Mutating an antibody Fv against a molybdopterin synthase subunit

The target is the molybdopterin synthase sulfur carrier subunit from Brettanomyces: MIIISIEYFGPAKRFTNGRSNDDLKFVTSSQIISLQQVLCKLGELYGDAFFQFIIETCGIALNEEYLNVNREIELCDVGKDIPLHNNDGIVIVPPVSSG

The starting Fv, numbered sequentially along its heavy (H:) and light (L:) chains: VH: QVQLQQSGPELVRPGASVKISCKASGYYFGLRDMNWVKQRPGQGLEWIGWILPYSGKTKYNEKFKGKATLTVDKSSSTAFMQLSSLTSEDSAVYFCATTEDGAMAYWGQGTTVTVSS VL: DIVMTQAAFSNPVTLGTSASISCRSSKSLKNKYGLIQLYWYLQRPGQSPQLLIYRASNRASGVPDRFSGSGSGTDFALRISRVEAEDVGVYYCGQGLEDSDTFGTGTKLELK

Folding the sequences together gives this model.
């Protein structure tokens, strides 16, 4: 079992019914899951509009460091190659002047 | 569970176009790439391309650019592939397959396209 | 493009013995995150392909433990211990590096 913690800031909470965090559980025999699996789960939980908001406007931090990727390409195709381990933390960070 | 149900066999004339479908269920359709794969009789697998249903973004094998066009209808969780300017070389079984962590983990049953004069 | 090379036939095997199927890529399949983008599929006669192994060595769900994958860099192998009649078919290696997919030409497993 892999547990991923997610934090939501600012405008992101509009999509999560005001929730500021989640713990997502993944049943697997593997030692890793992909960021794609987490993004898929967020789309299931909070809908296409939230997924679009993340992909088009947000930064993603993994364990307090921003992912060093080409955002538009990596997030759209993407996360299938970015490994996450049990107890990793993800932060969804909207821009300050999101509208 | 994840299921991919493809449309039925197609018999078409040279020069025509055909559009085949792949209906998905059992997962969040928008966030996994949908791949298409060609297999001629007695031959191996050829990757045609993928589409990410949420954005409509595609990537094609160069061999199939201009031949294949990938689209989706998110409201029905259905992916489509159109093949144009058909020749006998296009007679094959075509599979859809969705990825999980880069692997084509789930496959449709295949759609046979037969191009005959 | 990345070329995936397989022999067309395995050495014929007797039921209950082991088989090994090789695959070679024209370049390293390790991505920038250190994950090997090599996959194994089995296509039984008249069926769709089935994923057996992902990322070179991980068995897909429901795949028996008699299947194992190994290799790194450009040379990869699928090993089948205790071959059963249902293992007859064509084995394809595939790669997913750089968002482009390529299959090997397939190796047919034959019984003596």
């Amino acid at each position: 079992m892999i547990i991923i913690s997610i934090e939501y800031f600012g405008p992101a909470k509009r999509f999560t019914n005001g929730r500021s965090n989640d713990d997502l559980k993944f049943v697997t025999s593997s030692q890793i899951i992909s960021l794609q699996q987490v993004l898929c789960k967020l789309g299931e939980l909070y809908g296409d509009a939230f997924f679009q908001f993340i992909i088009e406007t947000c930064g993603i931090a993994l364990n307090e460091e921003y992912l060093n990727v080409n955002r538009e390409i990596e997030l759209c195709d993407v996360g299938k190659d970015i490994p996450l381990h049990n107890n990793d933390g993800i932060v969804i960070v909207p821009p300050v002047s999101s509208g | 569970q994840v299921q991919l149900q493809q449309s039925g066999p197609e018999l078409v004339r040279p020069g025509a176009s055909v559009k085949i479908s792949c209906k998905a269920s059992g997962y969040y359709f928008g966030l996994r790439d949908m791949n298409w794969v060609k297999q001629r009789p007695g031959q191996g697998l050829e990757w045609i391309g993928w589409i990410l249903p949420y954005s409509g973004k595609t990537k094609y094998n160069e061999k199939f650019k201009g031949k294949a066009t990938l689209t989706v209808d998110k409201s029905s969780s259905t992916a489509f592939m159109q093949l144009s300017s058909l020749t006998s070389e296009d007679s094959a079984v075509y599979f859809c397959a969705t990825t999980e962590d880069g692997a084509m983990a789930y496959w449709g049953q295949g759609t046979t396209v037969t191009v005959s004069s | 493009d990345i070329v995936m090379t397989q022999a067309a036939f395995s050495n014929p095997v007797t039921l209950g013995t082991s088989a090994s199927i090789s695959c070679r890529s024209s370049k390293s399949l390790k991505n920038k995150y250190g994950l090997i983008q090599l996959y194994w599929y089995l296509q039984r006669p008249g069926q769709s392909p089935q994923l057996l192994i992902y990322r070179a060595s991980n068995r897909a769900s429901g795949v028996p433990d008699r299947f194992s994958g190994s290799g790194s860099g450009t040379d990869f192998a699928l090993r089948i211990s205790r071959v059963e009649a249902e293992d007859v078919g064509v084995y394809y290696c595939g790669q997913g590096l750089e968002d482009s997919d390529t299959f090997g030409t397939g190796t047919k497993l034959e019984l003596k």

All structures and binding changes here are computed predictions, not lab measurements.

Candidate 1. H:D33Y leaves predicted affinity about level with the parent, here the starting Fv. In CDR-H1, H:Asp33 only grazes Lys80 (residues without a prefix are the target's). The tyrosine rests against Asp77 instead, but this contact brings no clear benefit, so the parent stays.

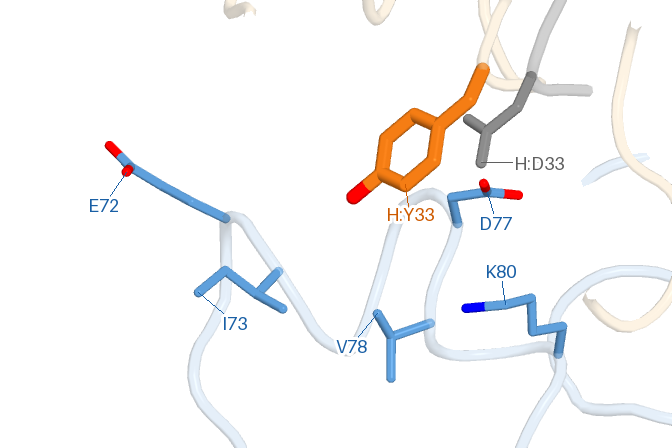
H:D33Y near Asp77, Val78 and Lys80, with the old side chain gray, the new one orange and target residues blue. Each close-up shows one of several predicted models, with close polar atoms joined by dashes; the text follows the consensus of the predictions, so the two can differ.

Candidate 2. With H:L31A, H:Y54S, H:G102T and L:Y33D, the target is predicted to find the Fv a much looser partner. In the parent, H:Leu31 sits against Leu39, Cys40 and Phe51, H:Tyr54 against Phe51 and Gln52, and L:Tyr33 against Asp81, Ile82 and Pro83, while H:Gly102 brushes Lys80. The variant has no reliable pose to inspect. Lost aromatic packing and a new acid beside Asp81 are plausible causes, though inseparable here.

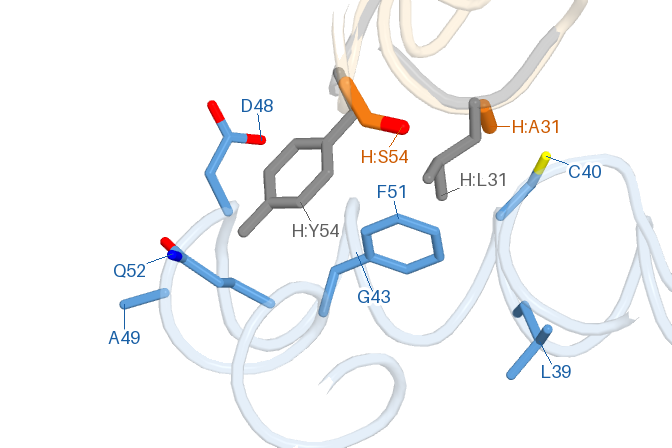
H:L31A and H:Y54S overlaid on the parent's pose, near Leu39, Cys40, Phe51 and Gln52.

Candidate 3. After H:Y54G, the Fv shows a predicted loss in affinity. Glycine leaves CDR-H2 with no side chain here to cover Phe51 and Gln52, and it may also loosen the loop. The new pose is uncertain, but I infer that this helical patch favors a substantial side chain.

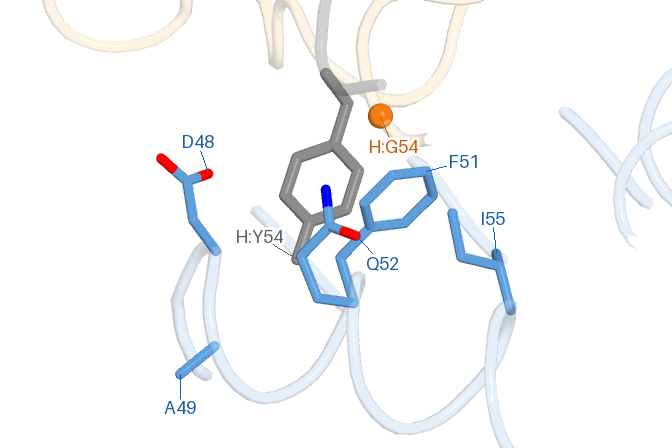
H:Y54G beside Phe51, Gln52 and Ile55.

Candidate 4. Carrying H:R32W, the Fv is expected to bind far less readily. H:Arg32 makes only glancing contact with Cys40, and the variant cannot be placed with confidence, so contacts don't explain the drop. The rigid indole may fit CDR-H1 poorly, or the positive charge may matter to this acidic target.

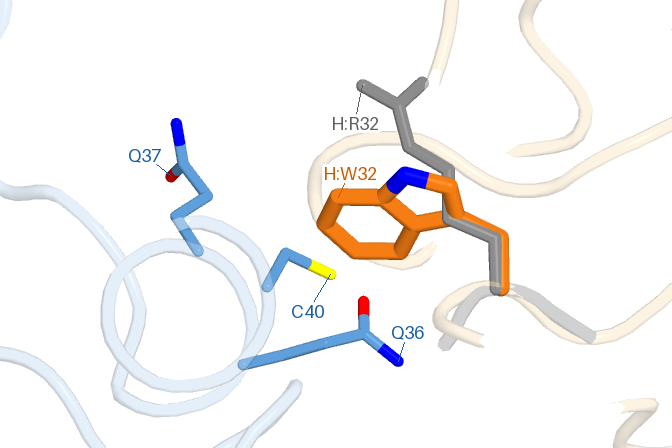
H:R32W overlaid on the parent's pose, near Gln36, Gln37 and Cys40.

Candidate 5. Given H:R32K, H:G102L, L:N31E and L:Y54A, the Fv is predicted to bind much worse. The original residues lie at the fringe of Cys40, Lys80, Asp81 and Ser30, respectively, and no dependable pose emerges for their replacements. Glutamate near Asp81 could be repelled, and leucine could strain CDR-H3, but no single mutation can be blamed.

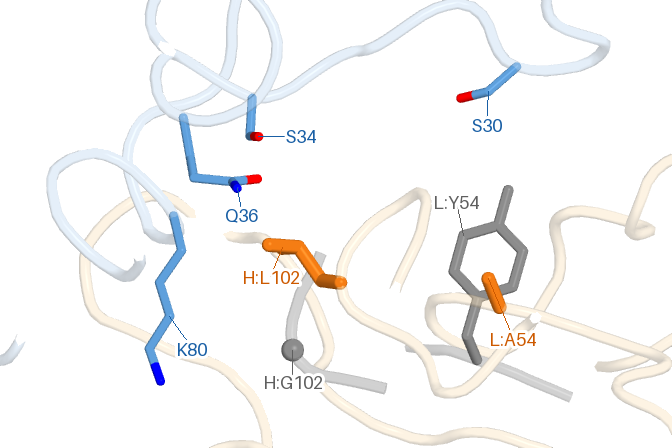
H:G102L and L:Y54A with Ser30, Ser34, Gln36 and Lys80.

Candidate 6. Modelled binding by the H:L52M variant trails the parent's. H:Leu52 in CDR-H2 just reaches Cys76 and Asp77, and methionine's placement is unresolved. Such slight contacts explain little, though a branched leucine may support the loop better than a flexible methionine.

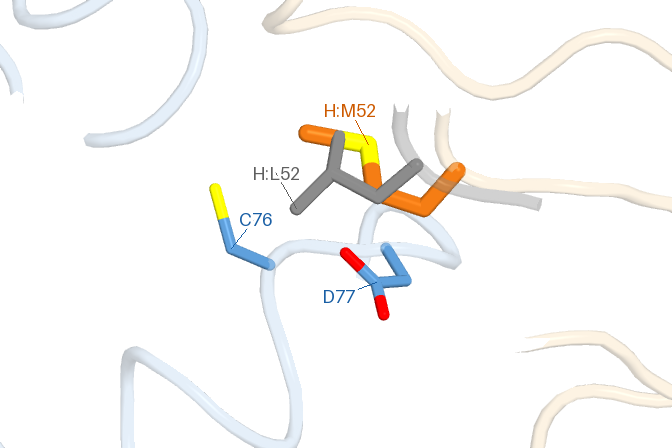
H:L52M next to Cys76 and Asp77.

Candidate 7. Combining H:Y54W, H:K57F, H:D101Y and L:R55S gives a large predicted loss. In the parent, H:Tyr54 covers Phe51 and Gln52, H:Lys57 forms a salt bridge with Asp77, H:Asp101 hydrogen-bonds to Ser34 and lies against Gln37, and L:Arg55 leans on Ile32. The variant's pose is unreliable. Phenylalanine cannot keep the salt bridge, and removing positive charges may hurt against this target, but the causes are entangled.

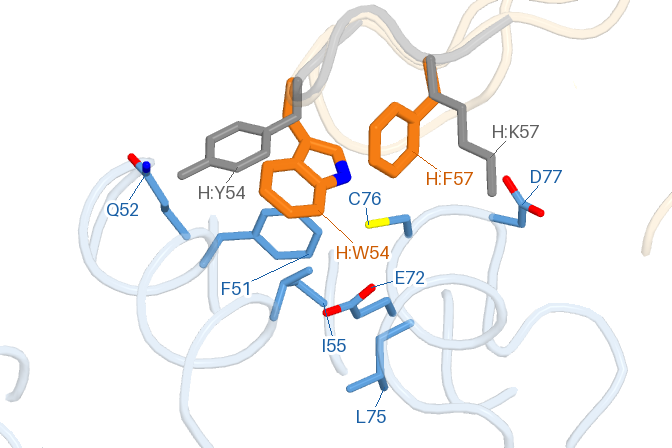
H:Y54W and H:K57F overlaid on the parent's pose, near Phe51, Gln52 and Asp77.

Candidate 8. L:N31G makes the Fv a looser partner in the prediction. L:Asn31 hardly reaches Asp81, and the glycine variant has no trustworthy pose. Contacts offer little explanation, although extra flexibility in CDR-L1 could unsettle the neighbors that grip Asp81 and Pro83.

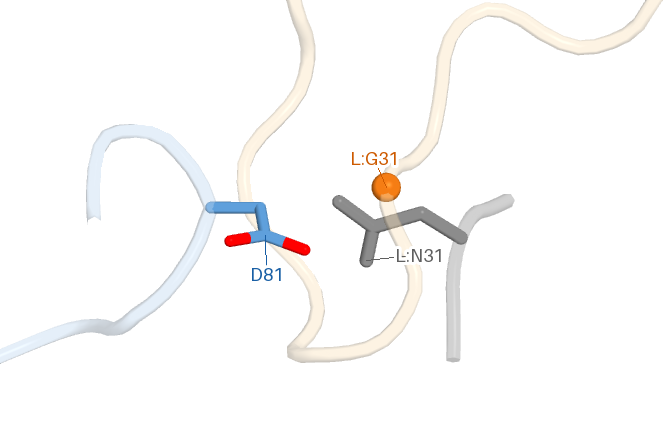
L:N31G beside Asp81.

Candidate 9. After L:Y33F, computed affinity falls below the parent's. L:Tyr33 lies along the Asp81, Ile82 and Pro83 loop, and phenylalanine keeps the ring while dropping only the hydroxyl. That suggests the polar tip matters, though the starting model shows no hydrogen bond from it and the variant's pose is too uncertain to help.

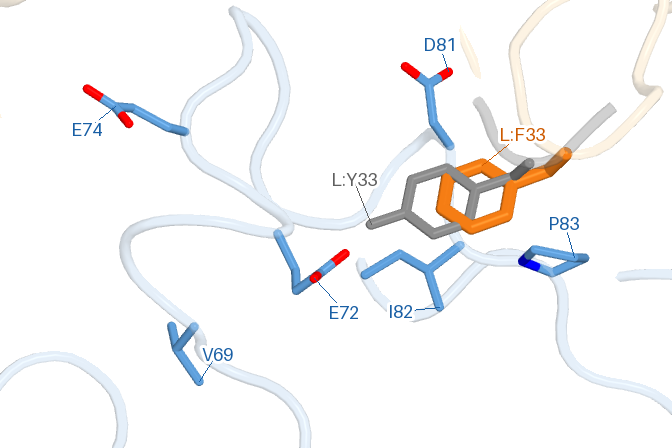
L:Y33F among Glu74, Asp81, Ile82 and Pro83.

Candidate 10. Bearing H:Y28Q, H:Y54F, H:D101Q and L:D99E, the Fv is predicted to bind less readily. H:Tyr28 normally covers Gly43, Glu44 and Asp48 and hydrogen-bonds to Asp48, while L:Asp99 pairs with Lys80 despite sitting near Asp77. The other mutations alter the residues facing Phe51 and Ser34. With no settled pose, losing the ring at H:28 is only one suspect.

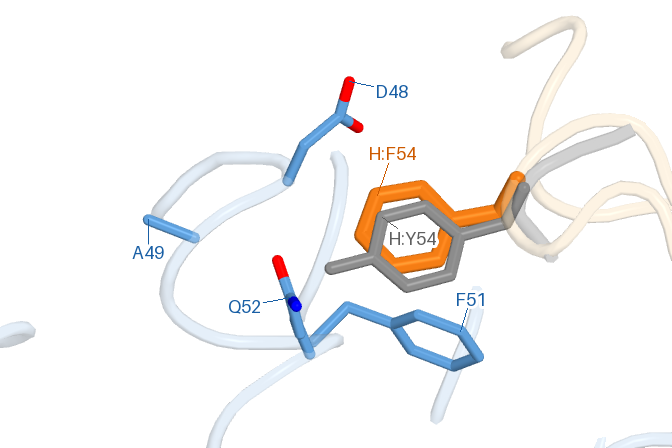
H:Y54F overlaid on the parent's pose, near Asp48, Phe51 and Gln52.

Candidate 11. Given L:L35V, the Fv will likely bind no differently. The shorter CDR-L1 side chain keeps Pro83 but loses Asp81, and elsewhere H:Asp33 comes close to the like-charged Asp77. A smaller hydrophobe seems tolerated here, but the starting Fv remains the parent.

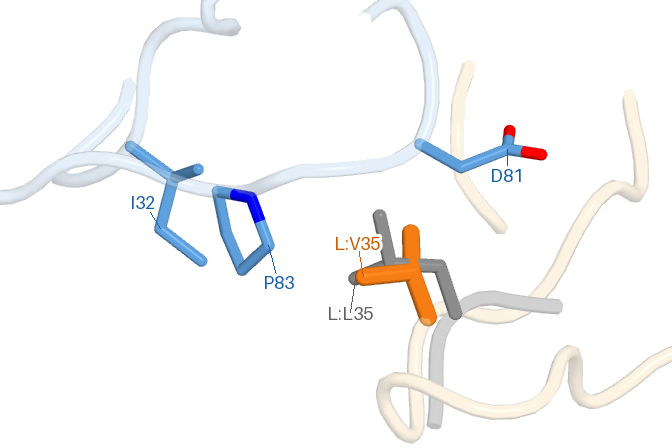
L:L35V near Ile32, Asp81 and Pro83.

Candidate 12. Predicted binding with H:Y28H, H:K57L, H:D101S and L:L35Q falls far behind the parent's. These replace the ring over Gly43 and Glu44, the lysine paired with Asp77, the hydrogen-bond partner of Ser34 and the hydrophobe on Pro83. No credible pose results. The salt bridge is again sacrificed, but its share of the loss is unknown.

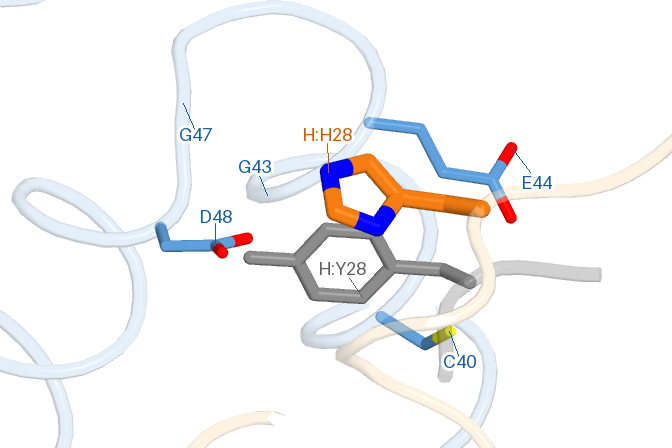
H:Y28H near Cys40, Gly43, Glu44 and Asp48.

Candidate 13. H:L31G yields a predicted gain in affinity and becomes the new parent. Leucine's packing on Leu39, Cys40 and Phe51 disappears, and the glycine backbone hydrogen-bonds to Gln36. Elsewhere, L:Tyr54 gains a hydrogen bond to Thr28, while L:Asp99 moves near the like-charged Asp81. My inference is that less bulk or more backbone freedom lets the Fv seat better. The alanine in candidate 2 came with other mutations, so it cannot distinguish these ideas.

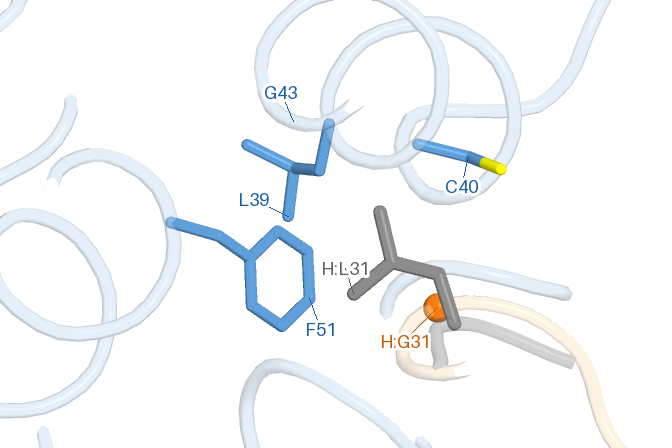
H:L31G facing Leu39, Cys40 and Phe51.

Candidate 14. With H:G30S, H:Y54P, H:D101G and L:N31Y added, the target is expected to find the Fv a far looser partner. In the new parent, H:Tyr54 covers Phe51, Gln52 and Ile55 and hydrogen-bonds to Glu56, while H:Asp101 bonds to the Ser34 backbone. H:Gly30 and L:Asn31 merely skim Phe51 and Asp81. The variant's pose is unresolved, but proline and glycine cannot supply those side-chain bonds and may distort their loops.

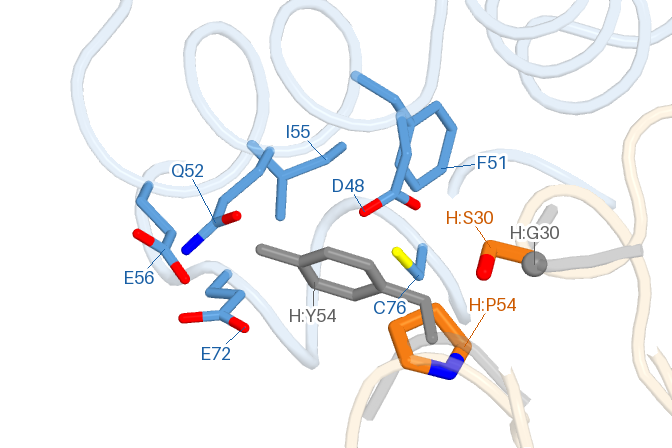
H:Y54P and H:G30S overlaid on the parent's pose, near Phe51, Gln52, Ile55 and Glu56.

Candidate 15. After H:Y28F, H:G30L, H:Y54R and L:Y54F, the Fv shows a predicted gain, and all four are carried forward. H:Phe28 keeps the packing from Cys40 to Phe51 but drops the hydrogen bond to Asp48. H:Leu30 reaches Asp48, Phe51 and Gln52, where glycine offered almost nothing. H:Arg54 still lies across Phe51, Gln52 and Ile55, and turns the Glu56 hydrogen bond into a salt bridge. Framework residue L:Phe54 stays on Ser30 but loses the bond to Thr28. The added packing and charge pairing probably outweigh the lost hydroxyls, though no mutation is isolated.

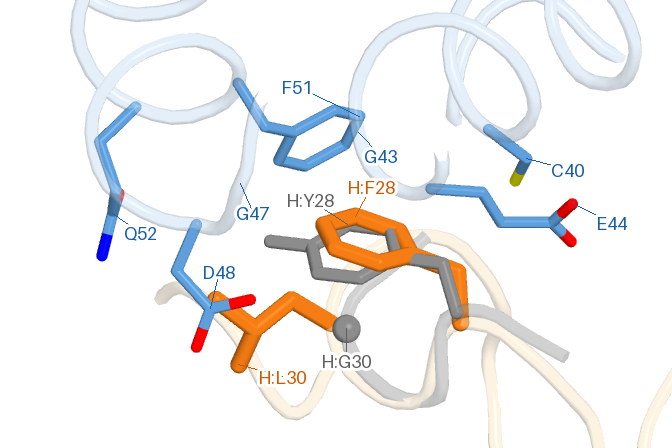
H:Y28F and H:G30L against Cys40, Glu44, Asp48, Phe51 and Gln52.

Candidate 16. Carrying H:D33Y, H:S55N, H:E100Q and H:M104L, the Fv is predicted to bind more readily, and this becomes the parent. H:Tyr33 packs against Asp77 and Lys80 and hydrogen-bonds to the Asp77 backbone. H:Gln100 rests on Gln37 without glutamate's hydrogen bond, H:Asn55 newly grazes Cys76, and position H:104 stays out of steady contact. H:Arg54 also gains hydrogen bonds to Gln52 and the Cys76 backbone. Removing two acids may suit this acidic surface. Still, H:D33Y alone was neutral in the starting Fv, so the credit belongs to the set.

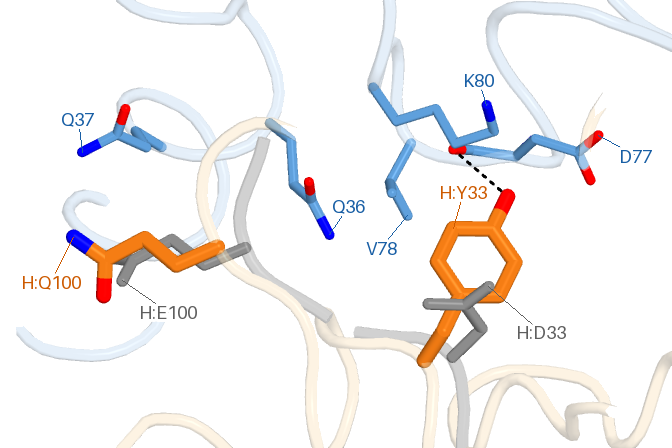
H:D33Y and H:E100Q near Gln37, Asp77 and Lys80.

Candidate 17. Given H:G31L, H:R54Y, L:K30V and L:F54Y, the Fv is expected to bind much worse. H:Leu31 keeps the backbone bond to Gln36, so that bond does not require glycine, and adds packing on Leu39, Cys40, Phe51 and Cys76. H:Tyr54 retains the packing but trades the Glu56 salt bridge for a hydrogen bond and loses the bonds to Gln52 and Cys76. L:Tyr54 regains Thr28, and L:30 has no steady contact either way. Elsewhere, H:Leu52 picks up Cys76, while hydrogen bonds from L:Tyr33 to Glu74 and from L:Arg55 to the Ile32 backbone disappear. The extra packing apparently cannot replace the polar network, and the set is dropped.

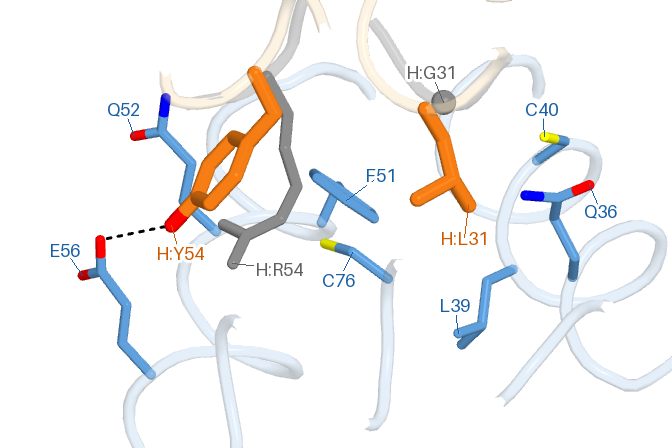
H:R54Y and H:G31L near Gln36, Cys40, Phe51, Gln52 and Glu56.

Candidate 18. Modelled binding by the H:G56S variant resembles the parent's. Neither residue at this CDR-H2 position makes steady contact with the target, which fits the neutral result. The parent is kept.

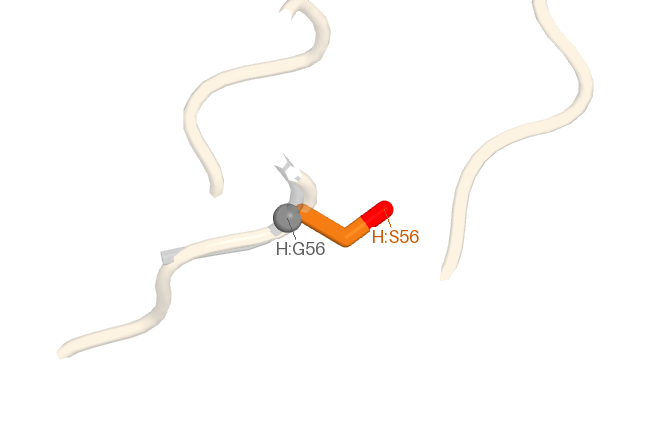
H:G56S, with no target residue close enough to draw.

The best design is candidate 16, which has a confidently modelled interface and is predicted to bind far better than the starting Fv. It carries H:Y28F, H:G30L, H:L31G, H:D33Y, H:Y54R, H:S55N, H:E100Q, H:M104L and L:Y54F.

Its sequence is: VH: QVQLQQSGPELVRPGASVKISCKASGYFFLGRYMNWVKQRPGQGLEWIGWILPRNGKTKYNEKFKGKATLTVDKSSSTAFMQLSSLTSEDSAVYFCATTQDGALAYWGQGTTVTVSS VL: DIVMTQAAFSNPVTLGTSASISCRSSKSLKNKYGLIQLYWYLQRPGQSPQLLIFRASNRASGVPDRFSGSGSGTDFALRISRVEAEDVGVYYCGQGLEDSDTFGTGTKLELK

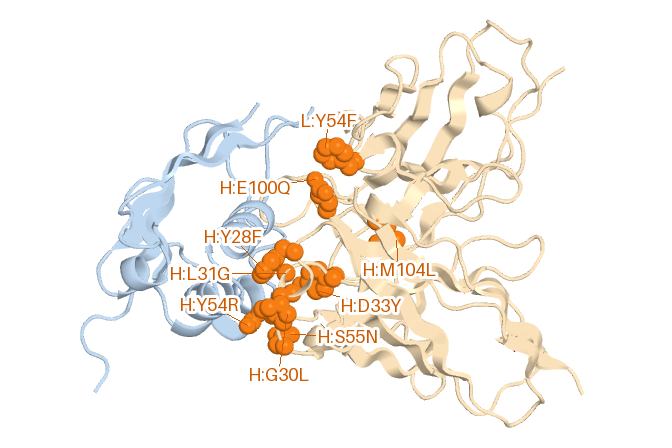
The final complex, with the target pale blue, the Fv pale orange and side chains that differ from the start as orange spheres.

So what does this target want? Over the helical surface from Cys40 to Phe51, the predictions favor an aromatic ring at H:28 and leucine at H:30, with glycine at H:31 beside Gln36. At H:54 they favor a long side chain that can both pack and make polar bonds, as arginine does with Phe51, Gln52 and Glu56. Around Asp77 and Lys80, the preferred arrangement has tyrosine at H:33 and salt bridges from H:Lys57 and L:Asp99. The light chain's hold on Glu74 and the Asp81 to Pro83 loop uses L:Lys32, L:Tyr33 with its hydroxyl, and an aliphatic residue at L:35. Many of these preferences come from grouped mutations, so treat them as a package.

The predictions disfavor stripping the side chain from H:54, restoring leucine at H:31 and, less certainly, giving up the salt bridges. They also warn against treating H:Arg32, H:Leu52 and L:Asn31 as free positions: each scarcely touches the target in the starting Fv, yet the single mutation tried at each lowers predicted affinity.